User: What surface does this minibinder cover on its target, a SET domain-containing protein from Erysiphaceae?

Target: MEPVEAVAIVKSMAIVLKPSYADVVRGTLNRISELHQSPIKAVQSSPGFILFDNDIFEVRKTLHKGFGAFATRDIDEGAIILTEKPLMKAENMTIYYEFEKLSYQQRQEYCNLAFWEKLGPAPIAIFKTNRFEITRAIGGIFPKSSRFNHSCHPYATCTYTYEEVEDTLIVTAIKKIMKGDEITISYTNTPSTLPENYGFECDCPNCATTTTNNYNFRNFEKKDR

Starting binder: MSDEEKIVAAAEILRKVLGRDPAEIADSIYYDEDGLVYLRIEGFEYHFDPEANQILKRPASEP

Backbone model:
Amino acid sequence: MEPVEAVAIVKSMAIVLKPSYADVVRGTLNRISELHQSPIKAVQSSPGFILFDNDIFEVRKTLHKGFGAFATRDIDEGAIILTEKPLMKAENMTIYYEFEKLSYQQRQEYCNLAFWEKLGPAPIAIFKTNRFEITRAIGGIFPKSSRFNHSCHPYATCTYTYEEVEDTLIVTAIKKIMKGDEITISYTNTPSTLPENYGFECDCPNCATTTTNNYNFRNFEKKDR
Amino acid sequence: MSDEEKIVAAAEILRKVLGRDPAEIADSIYYDEDGLVYLRIEGFEYHFDPEANQILKRPASEP
């Protein structure tokens, strides 16, 4: 009797303490507003700033295009250049709940990702801009893999594979990459959707032979922050 | 890209990821109701998502 009563009491208290969806959204927006005032953004805006580096490539701030990933040595076709576990996994309706589970440092990493402002409030827009598919309903945020900019096939230099057993994203070179070259992936095989989903038009060699605007990349910054 | 070009691109990309021709090493090749191609290789099922341009690798389903 006592164990059952104790469990019932704990469950009742848990239900009472559970925040409403509106409370969760409000809390998330307040946290993001506080992170927006962080001085870290000023340091990261300097051209040449290295956000991430391994012995294969570096992610650095470029003069005019936001962040990009660049080979620090020659990379052979078939080489794995990055293996990454997700920072966060969510469905569209659970983004705020999953964000609130992140640590302070993880929230900073999430909020430091570029995003297309027209996709919704910042937490939503960040997720939709940067997600990788895990299942049809579940997307994942992989902050390091999100720093690869777009090139259409066959100009993209890498591809990405989500491996379910290890819960990892694996980035693999699909052609030889020379030291200093930008490392790119393909976000879509339908580049006409890029303006709507990412806020840019593709400038790869195939797309550049038509009327193009330029730029862009999901790491391209629309506004200086 | 046409649907045929997307399938060819997926095969070329997957070959580079696997280091081998998928047609030579696949235990079976399978099409779903929408005509999408799946490959079963060594207990795993591989699928190239032509819209997200992503490879999905998962344990193969029981027959």

Advisor: It covers the target strand from T159 to E163 and its surroundings, including E133, H153, I174 and the loop from S186 to T190. The binder's fourth strand pairs with that strand through the backbones of I55 and K57, while its first helix lies against target H153 and I174. Nothing here is measured in a lab: structures and outcomes alike are computer predictions.

User: With the start as the working design, what does Q54N do in the binder's fourth strand?

Advisor: Q54N is expected to reduce affinity. Binder Q54 hydrogen-bonds to the backbone of target E133 and rests against E133 and Y160. Asparagine is one carbon shorter and may not reach as well here, but the mutant cannot be placed reliably on the target, so its contacts are unknown.

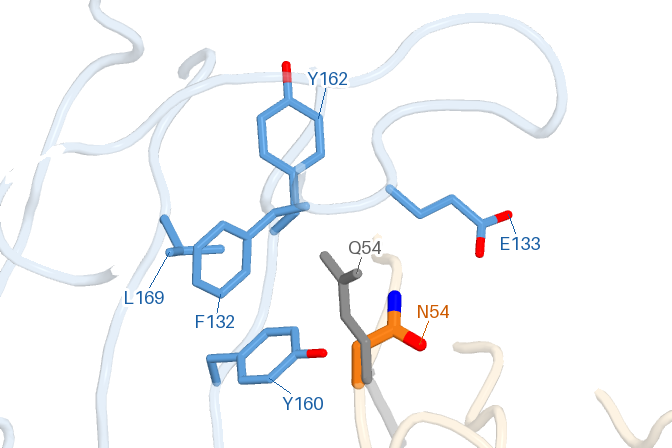
Q54N near target E133, Y160 and Y162, with the old side chain gray, the new one orange and target residues blue. In every panel, a dashed line is a polar contact in that particular model; some don't hold up in repeat predictions, and the text doesn't count them.

User: What about A9R in the first helix?

Advisor: A9R is predicted to destabilize the complex greatly. The binder's small A9 sits against target H153. A long, charged arginine may be hard to accommodate in this version of the binder, though there is no trustworthy arrangement of the mutant complex to confirm that.

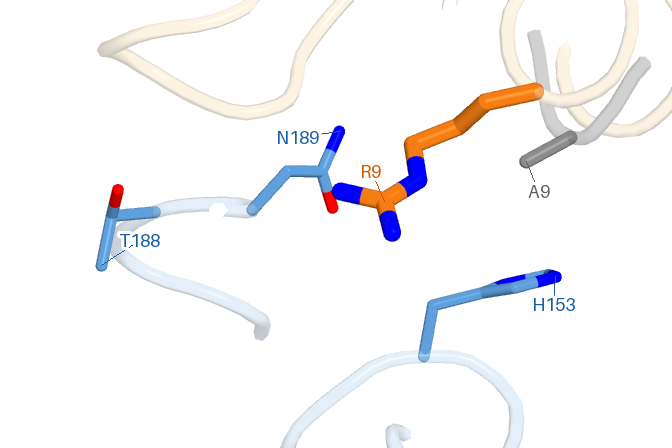
A9R near target H153, T188 and N189, with the mutant laid onto the earlier design's pose.

User: How does K16R+N53D fare?

Advisor: The modelled interaction gets much weaker. Binder K16, in the first helix, touches target E77 and I174 and hydrogen-bonds to the I174 backbone. Binder N53, in the fourth strand, hydrogen-bonds to target S186 and N189. The mutant's placement is uncertain, and the blame cannot be divided between the substitutions. The start remains the working design.

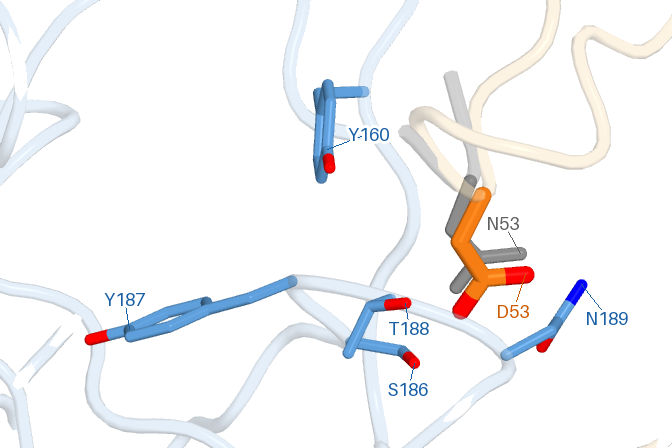
N53D near target S186, T188 and N189, with the mutant laid onto the earlier design's pose.

User: And L36Y in the second strand?

Advisor: L36Y is expected to enhance affinity. Binder L36 has no consistent contact with the target, whereas the tyrosine reaches target R136. An aromatic ring makes a good surface for arginine's flat charged group, which may explain the gain. Elsewhere, binder L56 picks up target I134, and binder P59 leaves target E164. L36Y enters the working design.

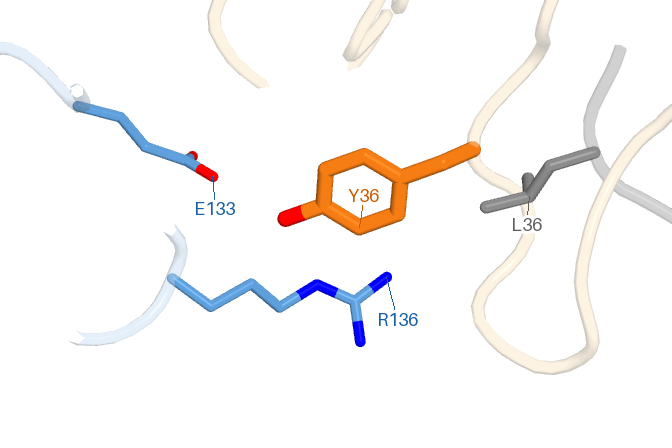
L36Y with target E133 and R136.

User: What does Q54N do on that background?

Advisor: It is predicted to be harmful. Binder N54 touches and hydrogen-bonds to target Y160 but gives up the glutamine's contacts with target E133. Binder L56 also loses E133, and binder I13 loses target H153. The new bond apparently does not make up for these losses, so the working design is unchanged.

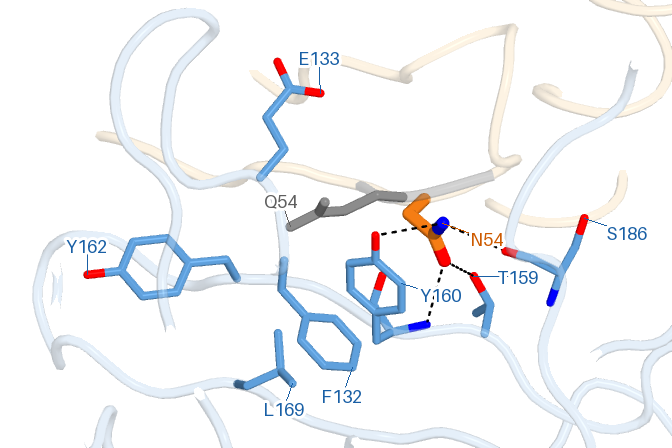
Q54N among target F132, E133, Y160 and Y162.

User: What happens with Y38V in the second strand?

Advisor: Y38V is predicted to stabilize the complex. Binder Y38 only grazes target R136, and valine makes no lasting contact, so the benefit looks indirect. Binder Y36 now touches and hydrogen-bonds to target E133, although binder L56 loses target I134 and Y162. Removing a bulky neighbour may let Y36 settle differently. The working design now carries L36Y+Y38V.

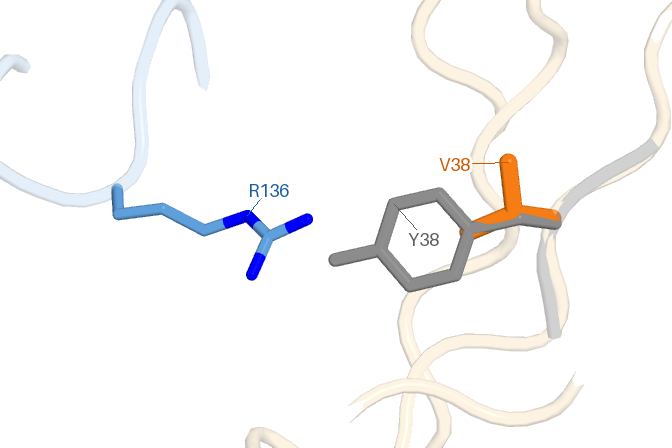
Y38V with target R136.

User: How does N53D do without the substitution at binder position 16?

Advisor: The modelled interaction gets weaker. Binder N53 hydrogen-bonds to target S186 and N189, while aspartate bonds to target H153 instead, still touching S186. Asparagine's amide can both donate and accept hydrogen bonds, whereas a carboxylate only accepts, which probably suits this loop less well. N53 stays.

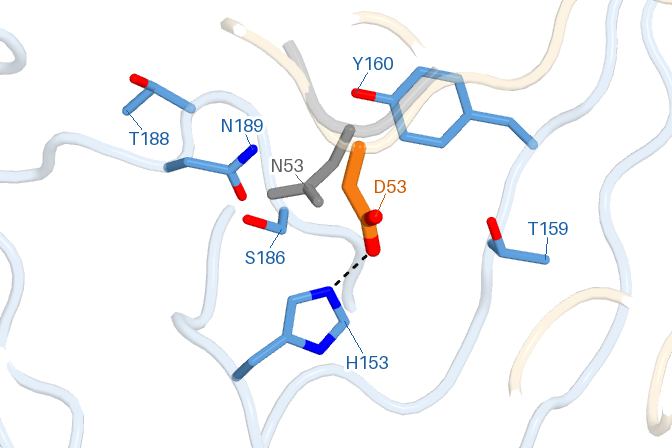
N53D among target H153, S186 and N189.

User: What about D32W in the first strand?

Advisor: D32W is expected to reduce affinity sharply. Binder D32 forms a salt bridge with target R136. Tryptophan still touches that arginine but cannot balance its charge, a likely cause of the drop. Binder I55 also loses its backbone bond to target Y160, and a new bond from binder E51 to target T188 seems not to compensate.

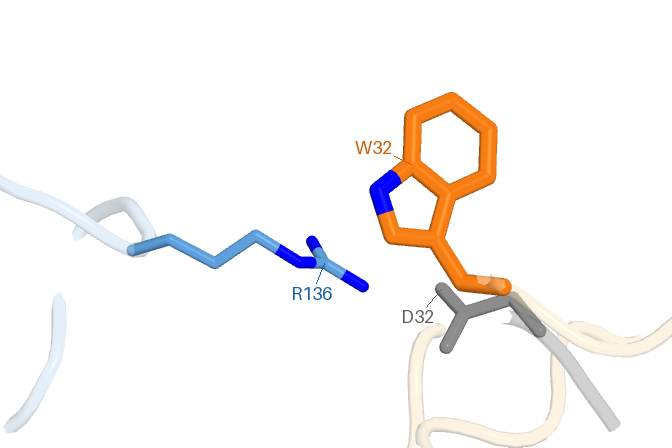
D32W with target R136.

User: And K57R in the fourth strand?

Advisor: K57R is predicted to destabilize the complex. Either binder residue pairs with the backbone of target Y162 and E164 and forms a salt bridge with E163, so the contacts do not explain the difference. Lysine is retained.

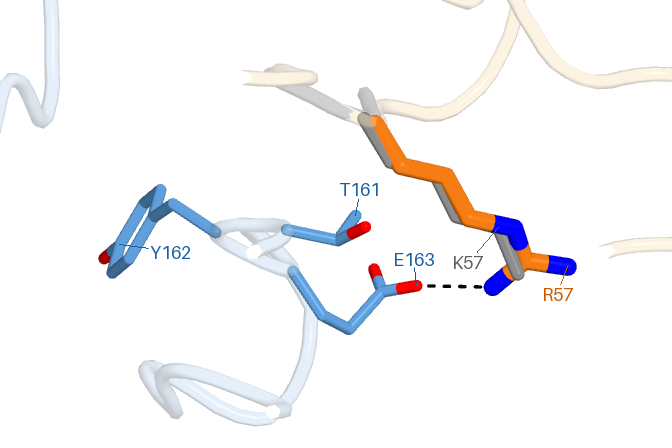
K57R beside target T161, Y162 and E163.

User: Back in the first strand, what does D32F do?

Advisor: It is predicted to be very harmful. Phenylalanine gives up the salt bridge to target R136 and finds no stable contact in its place. Binder D34 loses its own bridge to R136, and binder Y36 comes away from target E133. Together with D32W, this suggests that negative charge serves this position better than aromatic bulk.

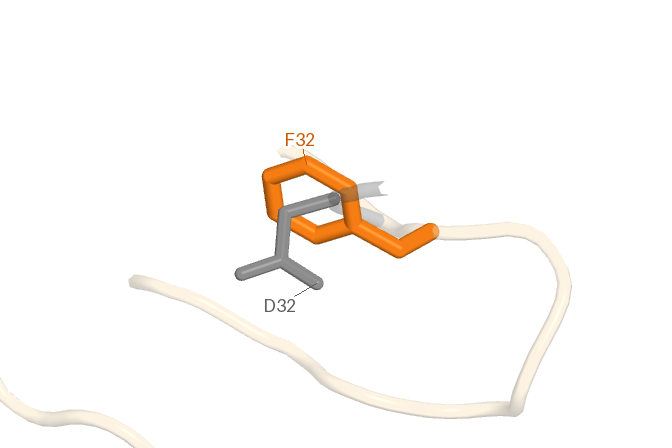
D32F with the old binder laid onto the new pose and no target residue close enough to be drawn.

User: What about A52N, in the loop before the fourth strand?

Advisor: The modelled interaction gets far weaker. The residue keeps its backbone hydrogen bond to target Y160, but the larger side chain adds no contact. Binder Y36 no longer rests against target E133, nor binder Q54 against target F132. The loop may shift to fit asparagine, though these modest changes hardly explain so large an effect.

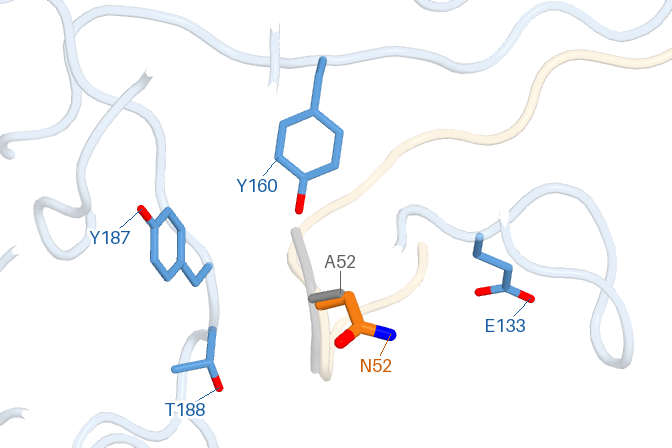
A52N near target E133, Y160, Y187 and T188.

User: And A52E at the same position?

Advisor: A52E is expected to reduce affinity. The backbone bond to target Y160 survives, and glutamate gains a salt bridge with target R131, but it also sits near the negative charge of target E133. Repulsion or bulk may outweigh the bridge. Both mutants suggest a preference for a small residue, and A52 stays.

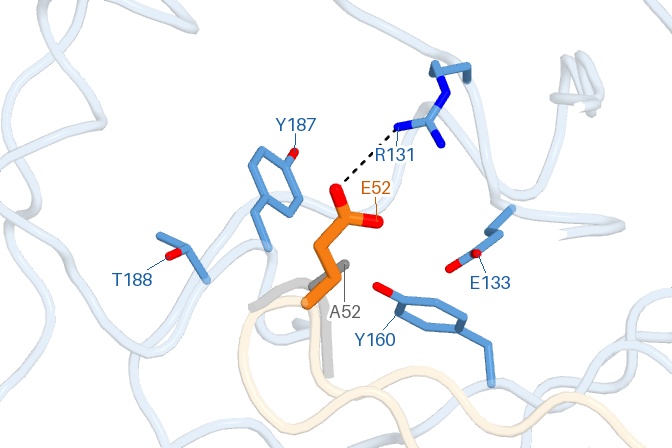
A52E near target R131, E133 and Y160.

User: How does H47Q fare in the third strand?

Advisor: H47Q is predicted to be harmful. Binder H47 hydrogen-bonds to target R136, while glutamine holds no persistent contact. Binder Y36 also stops lying against target E133 and R136, although the backbone of binder N53 gains a bond to target T159. The histidine may help hold R136 where Y36 can meet it, and it is kept.

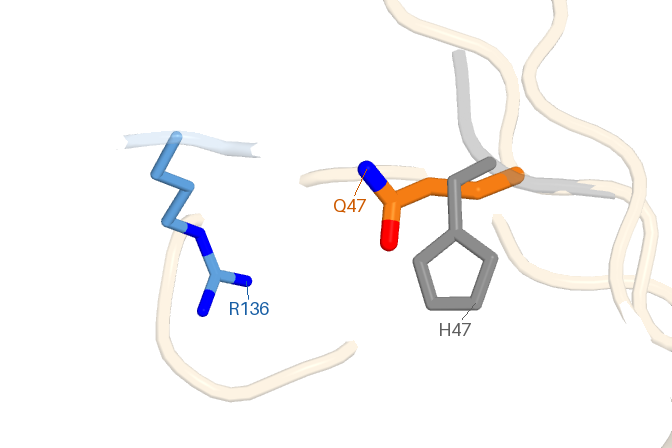
H47Q with target R136.

User: What does A9R+D49N do, in the first helix and third strand?

Advisor: The modelled interaction gets stronger. Binder A9 has no regular target contact in the working design, but R9 lies against target H153 and hydrogen-bonds to H153 and N189. Binder D49 sits near the like charge of target E133, and neutral N49 replaces that likely repulsion with a hydrogen bond. Both substitutions join the working design.

Neither can take the credit alone. A9R by itself is predicted to be very harmful in the starting design, so its effect may depend on D49N or L36Y+Y38V, or D49N may be outweighing its cost.

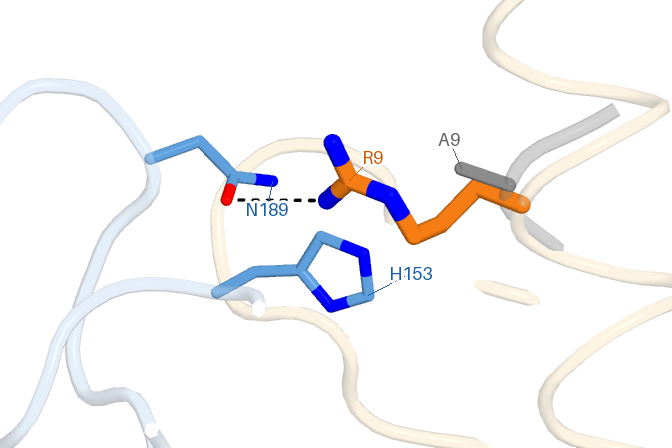
A9R with target H153 and N189.

User: What about F44G in the third strand?

Advisor: F44G is predicted to destabilize the complex. Binder F44 only brushes target V165, and glycine loses even that. Binder R58 gains a salt bridge with target E164, while binder N53 loses its bond to target S186. Glycine is flexible and generally poor in strands, so the cost may lie in the binder's own sheet. F44 stays.

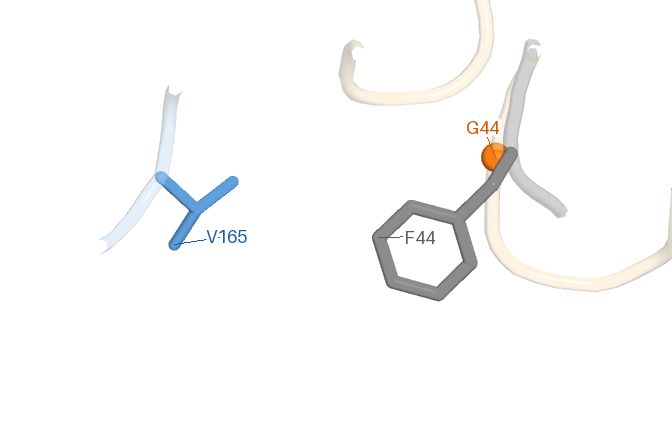
F44G with target V165.

User: And Q54N in the current working design?

Advisor: Here Q54N is expected to enhance affinity, and it is kept. Binder Q54 hydrogen-bonds to the backbone of target E133, and N54 makes its own hydrogen bond to E133 while staying against target Y160. Binder L56 regains target I134, although the bonds from binder A52 to target Y160 and from binder N53 to target S186 are lost.

The same substitution is predicted to be harmful on both earlier backgrounds. Perhaps removing the charge at binder position 49 lets E133 come within reach of the shorter amide, but Y38V and A9R could also contribute.

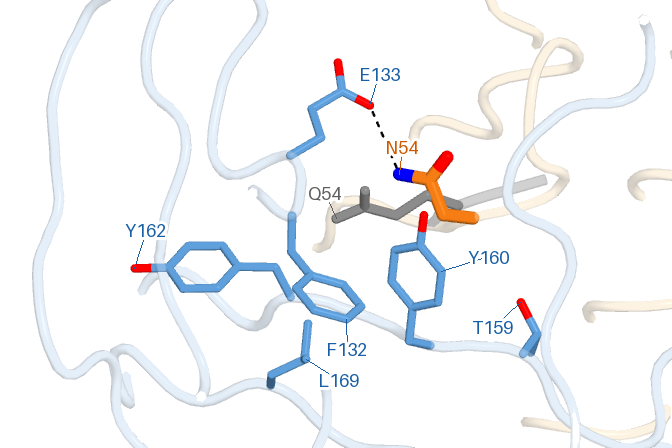
Q54N among target F132, E133, T159 and Y160.

User: Which design ranks highest overall, and what does this target want from a binder?

Advisor: The best carries A9R+L36Y+Y38V+D49N+Q54N. Its interface is confidently predicted, and its modelled interaction is far stronger than the start's.

Its sequence: MSDEEKIVRAAEILRKVLGRDPAEIADSIYYDEDGYVVLRIEGFEYHFNPEANNILKRPASEP

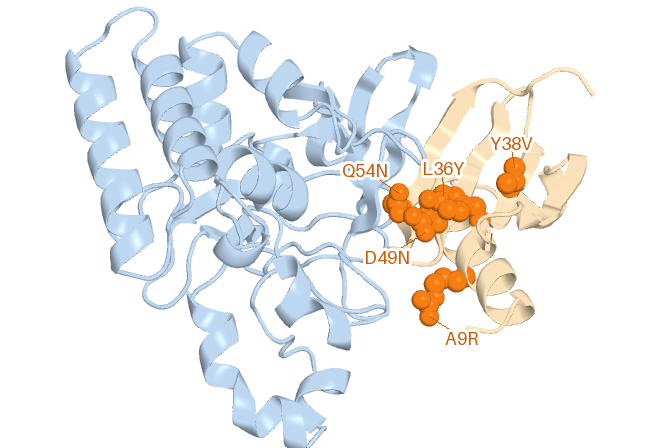
The whole final complex, with the target pale blue, the binder pale orange and side chains that differ from the start as orange spheres.

The predictions favor a binder that pairs the backbones of I55 and K57 with target Y160, Y162 and E164. Its helix lays nonpolar I13 and V17 against target T159 and T172, and offers positive R15 and K16 to target E77. Around target R136, they favor acidic binder residues at 32 and 34, tyrosine at 36 and histidine at 47, with valine rather than tyrosine at 38. Around target E133, they favor neutral hydrogen-bonding groups: binder Y36, N49 and N54. Facing the target's N189 loop, the binder does best with a small A52 and an amide at 53.

The predictions disfavor aromatics at binder position 32, larger polar residues at 52, aspartate at 53, glutamine at 47, glycine at 44 and arginine at 57. Binder R9 and N54 feature in favored designs only alongside the other substitutions, so neither should be assumed to help on its own.